User: The target is a bacterial RNA pyrophosphohydrolase, and the site mixes charged side chains with nonpolar patches and exposed backbone. How can a minibinder cover the nonpolar parts without stranding the polar ones?

Target: MRPKVGVGVMVIHEGRVLFGKRKGAHGSGDWSFPGGHLEHGEDVADCARRELLEETGLRARSLELGPWVSDIIDGNHYITLFAFVYEFEGELVCMEPEKCEGWHWLDANHLPQPLFPPIESLMRKMGGLLPLNYEDRASLT

Starting binder: MSEEEEREERRKAFLRILERAAETGNVSSLLRAPGGEILNKKLARKVLERAKKDLKYLDEVLDGFKKRRAEEDFFSLR

Computed backbone of the complex, before any changes:
Amino acid sequence: MRPKVGVGVMVIHEGRVLFGKRKGAHGSGDWSFPGGHLEHGEDVADCARRELLEETGLRARSLELGPWVSDIIDGNHYITLFAFVYEFEGELVCMEPEKCEGWHWLDANHLPQPLFPPIESLMRKMGGLLPLNYEDRASLT
Amino acid sequence: MSEEEEREERRKAFLRILERAAETGNVSSLLRAPGGEILNKKLARKVLERAKKDLKYLDEVLDGFKKRRAEEDFFSLR
């Protein structure tokens, strides 16, 4: 079976990161970013903007593509392409209240547990911390 | 925020989603007209303009979107 590909969108505002607590079949109770599947023919940055808008109502105004991570979870292979958003417009909205317990701006230095596994993988790739700006990813080895 | 306020904010956000589809095109099978057609750029414009004027229609299109999005897994907050 071929890997599934999607995006995770890390929105950063004044040292805080946007998280939602998952309710669905995968990782119920885990804290995660907005995100979704990459569609056929879709540019990754456009996917990140679209998924952010569809899940939160926010429009990204400053977006940088970040690293990707690979995870095998319950026998399925997932490739998560991360994007970092530093500027945005609009009112934050829980577009899927049955799937998310709302959006929260969380202090990057005091993150809740548990985190959805691709976010843990991102942190491992980035030296154990979330990259609050794109240059922080430059310390990868 | 009250339940009613959240619903109104979701409607506003969904109108922005339709605006994006009408302006830049739609690649997602999640955006469909009530009859099931996937929105292309022209159809997205028509749906948007009607949704601005007809709350019942807006809610119907939005509810279909939410239902289809609820069926996605892993990468979304499902």

Advisor: It has to match both shape and chemistry, because polar groups removed from water need new partners. All structures and effects here come from computation, not experiment. Each round mutates the best design so far and is judged against it.

User: What does F75S do in the binder's tail loop?

Advisor: It is expected to reduce affinity. F75 lies against target residues including G6, H37, Y78 and T80, with a backbone hydrogen bond to G36. The variant cannot be placed reliably, but serine is probably too small to fill that space.

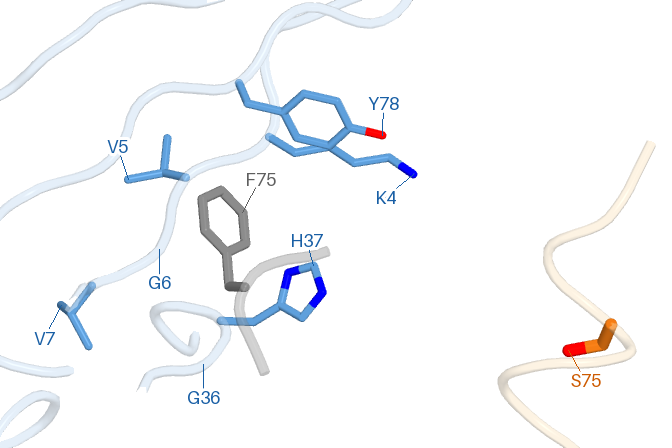
F75S is overlaid on the earlier pose near target G6, H37 and Y78, with the old side chain gray, the new one orange and target residues blue. Here and below, any dashes link polar atoms that lie close in one sampled model; only those that persist from model to model count as bonds in the text.

User: And I17T, in the binder's first helix?

Advisor: The calculation disfavors it. I17 rests on target L53 and E54. No dependable pose emerges with threonine, which is shorter, more polar and likely to cover that patch less well.

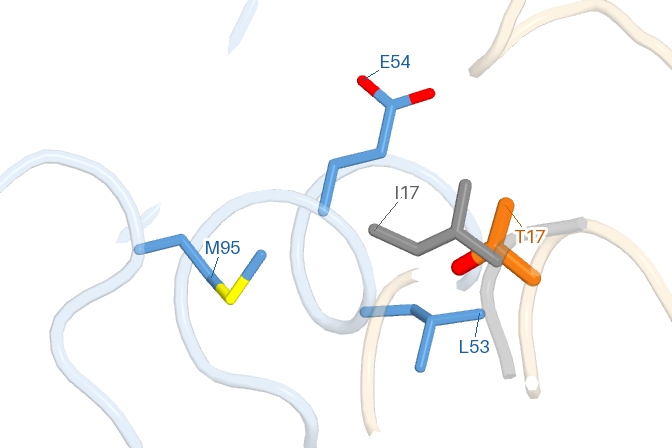
I17T is overlaid on the earlier pose beside target L53, E54 and M95.

User: What about I17M?

Advisor: This is also expected to be a weaker binder, and its placement is uncertain. Methionine is nonpolar but flexible, so the two substitutions suggest that target L53 and E54 suit isoleucine's particular size and shape.

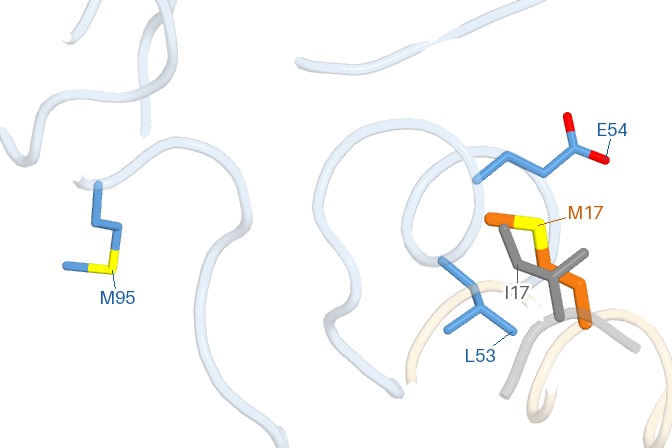
I17M is shown with target L53, E54 and M95.

User: How does R78F fare at the binder's C-terminus?

Advisor: Affinity is expected to fall. Binder R78 lies against target K99, and the variant has no trustworthy pose. That contact alone does not explain the loss.

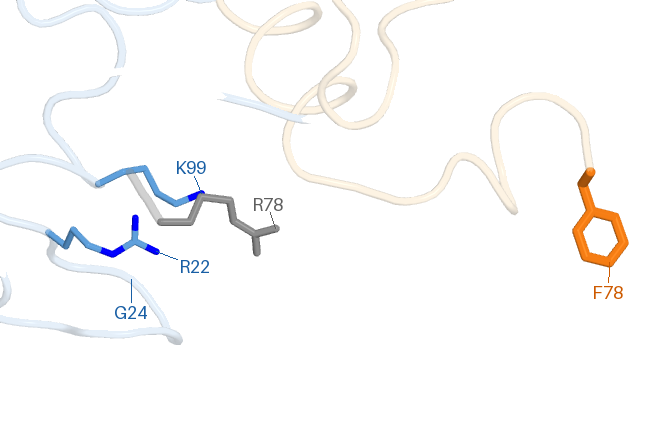
R78F is overlaid on the earlier pose near target R22, G24 and K99.

User: And E19N, in the first helix?

Advisor: It is disfavored by the calculation, so the starting design stays. E19 forms a salt bridge with target R59. The variant's pose is unclear, but neutral asparagine cannot supply that charge pairing, a plausible cost.

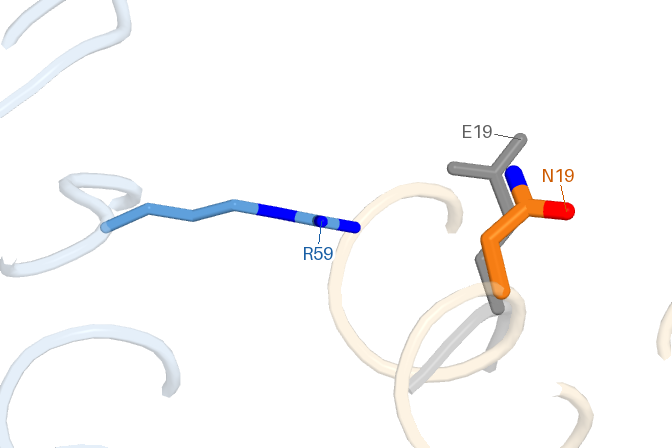
E19N is overlaid on the earlier pose beside target R59.

User: What happens next door with R20F?

Advisor: It is expected to enhance affinity and is carried forward. R20 hydrogen-bonds to the backbone of target D46 and leans on R50 and L53, while F20 contacts target R49, R50 and L53. The ring probably covers their nonpolar portions without adding positive charge beside arginines.

Elsewhere, binder R16 gains a hydrogen bond to target E91's backbone, and binder E23 pairs with target R59. Polar links from binder R10, D73 and L77 to target C94, K4 and E55, respectively, are lost.

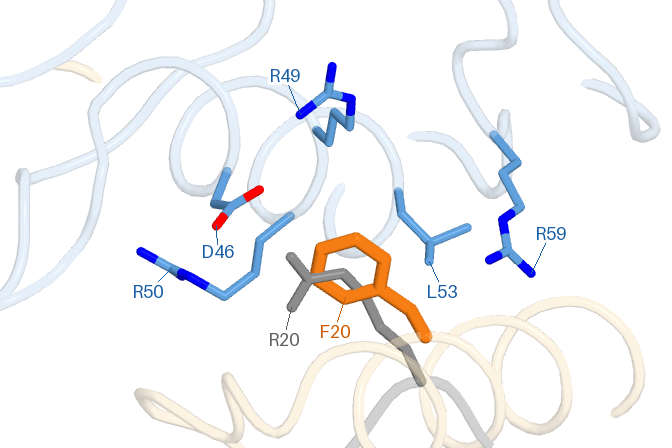
R20F is shown with target D46, R49, R50 and L53.

User: What does E19L do in that design?

Advisor: It is expected to reduce affinity sharply, with no reliable pose. E19 now only grazes target R59, so contacts do not explain the size of the drop. Both replacements tried here remove a negative charge, which may matter even without a close salt bridge.

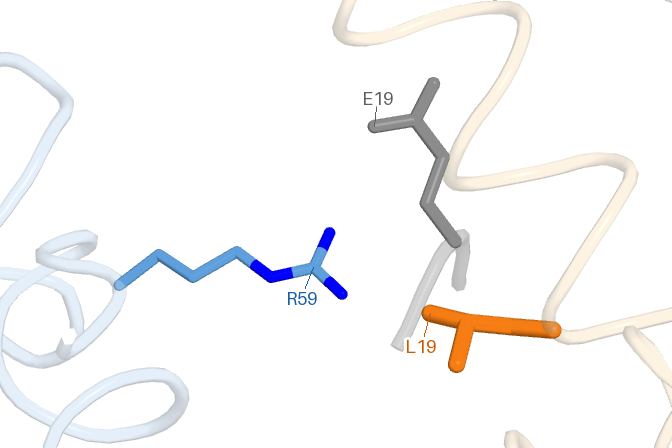
E19L is overlaid on the earlier pose beside target R59.

User: And R16I, on the same helix?

Advisor: The calculation strongly disfavors it. R16 hydrogen-bonds to the backbone of target G57 and E91. The variant's placement is unresolved, but isoleucine's side chain cannot donate those bonds.

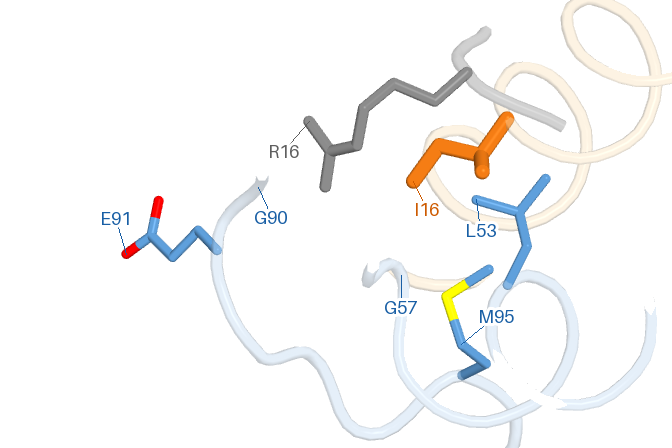
R16I is shown with target L53, G57 and E91.

User: How about R16M?

Advisor: A weaker binder is expected, again without a dependable pose. Methionine's longer reach may explain why it costs less than isoleucine, but it too lacks donors for target G57 and E91.

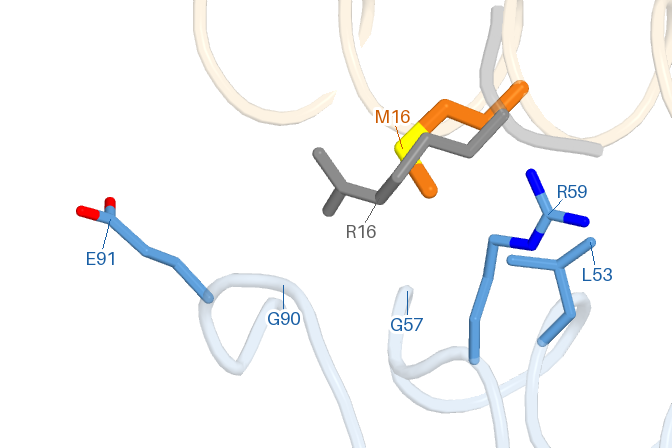
R16M is shown with target G57, R59 and E91.

User: What if E19L is combined with F74R in the tail?

Advisor: The pair is strongly disfavored by the calculation and cannot be placed reliably. F74 sits against target I73, Y78, F116 and P118, a patch that may suit arginine poorly. However, E19L alone carries a large penalty, so the effect of F74R is unknown.

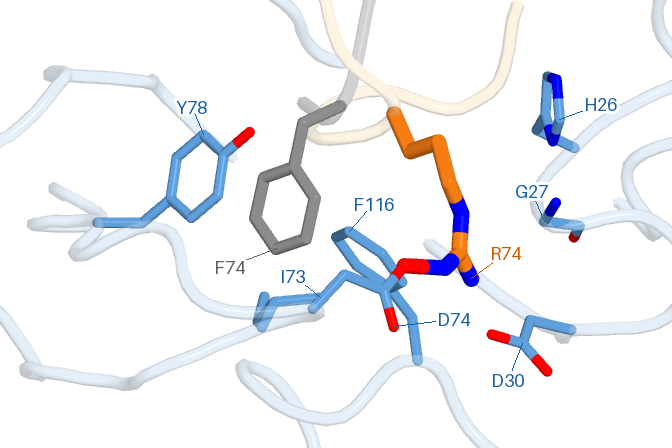
F74R is shown with target H26, I73, Y78 and F116.

User: And L30F, in the loop after the first helix?

Advisor: Predicted affinity is essentially unchanged, so L30 stays. Neither side chain keeps a consistent target contact. Binder S28 and R69 gain packing against target E39 and E54, respectively, without evident benefit.

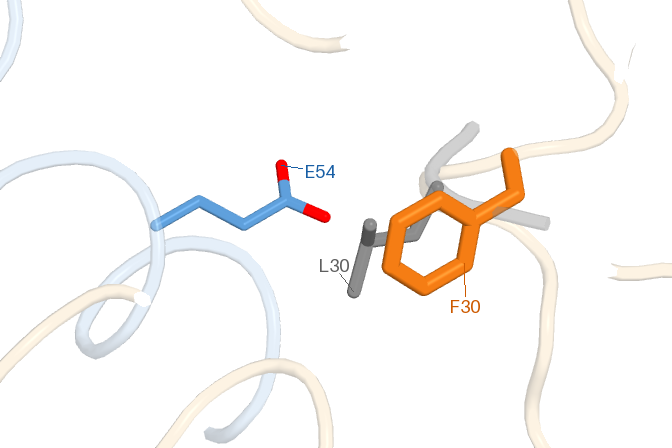
L30F is shown with target E54.

User: What about the loop mutations N26W and L77Y together?

Advisor: They are expected to give a much weaker binder, with no clear pose. N26 hydrogen-bonds to target E42, while L77 nestles among target G20, R22, S32, C100 and W103. Either larger ring might crowd its surroundings, but this round cannot separate them.

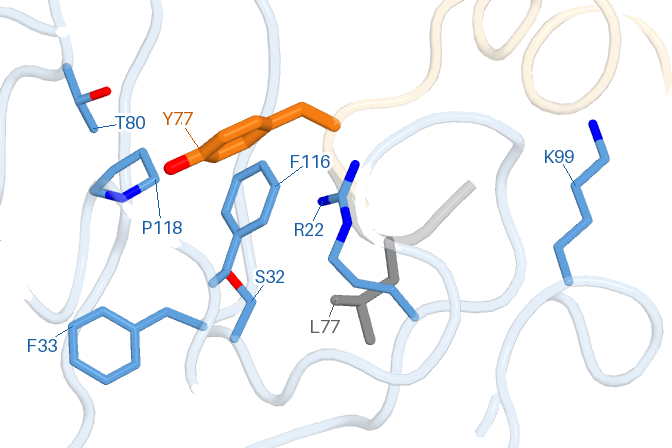
L77Y is overlaid on the earlier pose near target R22, S32 and F33.

User: How does E23R fare in the first helix?

Advisor: A large loss of affinity is expected. E23 forms a salt bridge with target R59. Although the variant's pose is uncertain, reversing the charge probably turns attraction into repulsion.

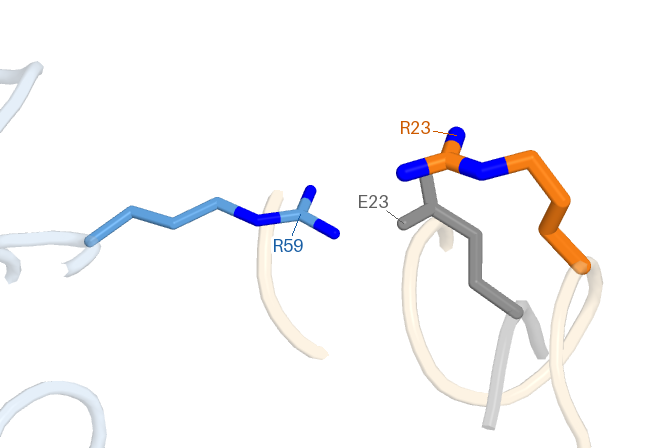
E23R is overlaid on the earlier pose beside target R59.

User: And R10F with R32I?

Advisor: The calculation disfavors the combination. R10, in the first helix, lies along target V93, M95 and P97, whereas binder loop residue R32 has no lasting contact. The variant lacks a reliable pose, and neither mutation can be singled out.

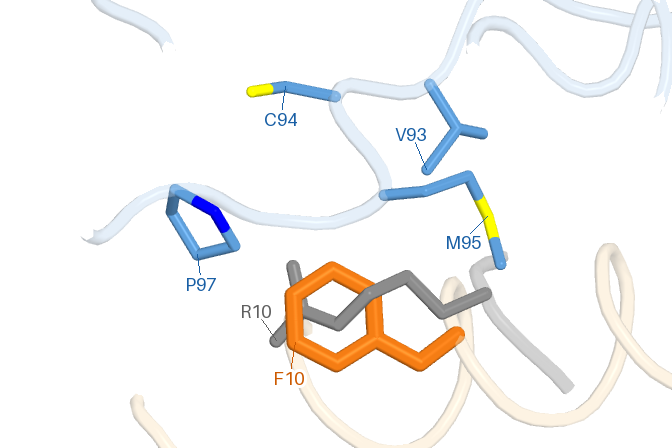
R10F is shown with target V93, C94, M95 and P97.

User: What does L30K do?

Advisor: It is expected to enhance affinity greatly, giving the best design so far. L30 has no steady contact and K30 only brushes target E39, but the pose shifts. Binder E9 and F20 gain packing against target V93 and R59, respectively, and binder E72 hydrogen-bonds to target H37. Binder F74 leaves target R22, I73 and F116.

Lysine may suit the acidic surroundings better than leucine or phenylalanine, though its own contact hardly explains so large a gain.

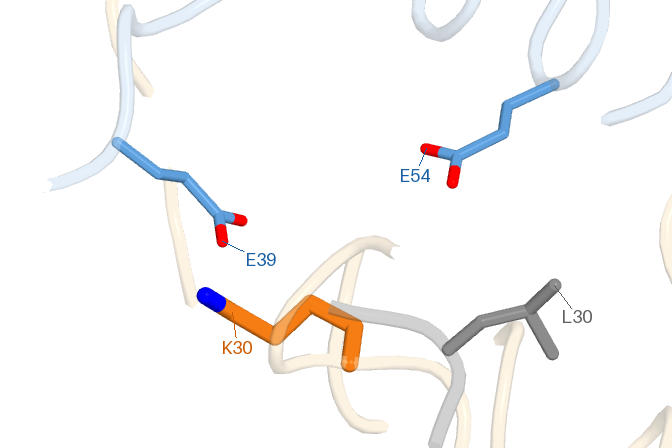
L30K is shown with target E39 and E54.

User: What about N26I together with F75Y?

Advisor: The pair is favored by the calculation, and both are kept. N26 now touches target D46 and hydrogen-bonds to its backbone, whereas I26 rests against target D46 and R50. In the shifted pose, F75 contacts target F116 and bonds through its backbone to target R22. Y75 lies against target I73, Y78 and F116 and hydrogen-bonds to T80.

Binder S28 also gains a hydrogen bond to target E54, while binder F74 loses its contact with target V5 and its backbone bond to H37. Either mutation could supply the benefit.

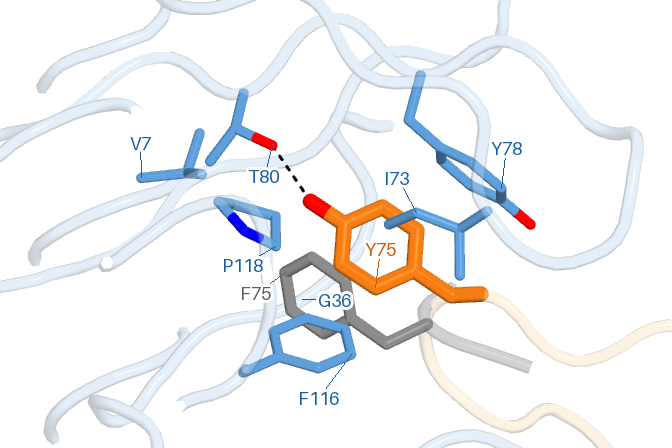
F75Y is shown with target I73, Y78, T80 and F116.

User: And R10F alone on this design?

Advisor: It is expected to reduce affinity, so R10 stays. F10 keeps the contacts with target M95 and P97 and adds V93, while binder R16 reaches target G90. However, the hydrogen bond to target C94's backbone disappears, and the added packing apparently does not compensate.

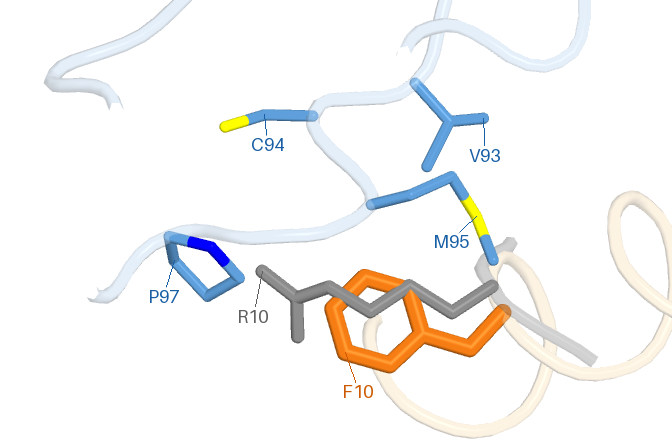
R10F is shown beside target V93, C94, M95 and P97.

User: Which design comes out best, and what does this target want?

Advisor: The best carries R20F, N26I, L30K and F75Y. It is expected to be a much stronger binder than the start, and its interface is confidently modelled.

Sequence: MSEEEEREERRKAFLRILEFAAETGIVSSKLRAPGGEILNKKLARKVLERAKKDLKYLDEVLDGFKKRRAEEDFYSLR

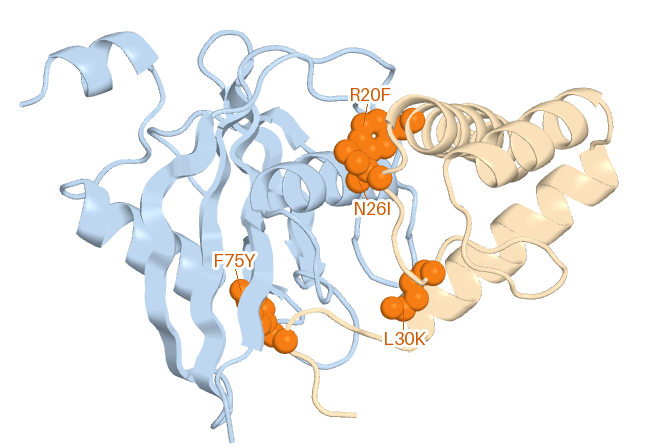
The final complex shows the target in pale blue and the binder in pale orange, with side chains that differ from the start as orange spheres.

Along the binder's first helix, the predictions favor arginines at 10 and 16 that bond to target backbone, isoleucine at 17 and phenylalanine at 20 over target L53, and glutamates at 19 and 23, the latter pairing with target R59. In the following loop they favor lysine at 30. They also favor isoleucine at 26 jointly with tyrosine at 75, whose ring meets target I73, Y78 and F116.

Binder F74 covers target G36 and H37, and binder R69 pairs with target E51, E54, E55 and E96, though neither is varied alone.

The predictions argue against replacing those backbone-binding arginines with nonpolar groups, removing the charge at 19 or reversing it at 23, reshaping position 17, shrinking 75 to serine, putting phenylalanine at 78, or placing bulky rings at 26 and 77 together.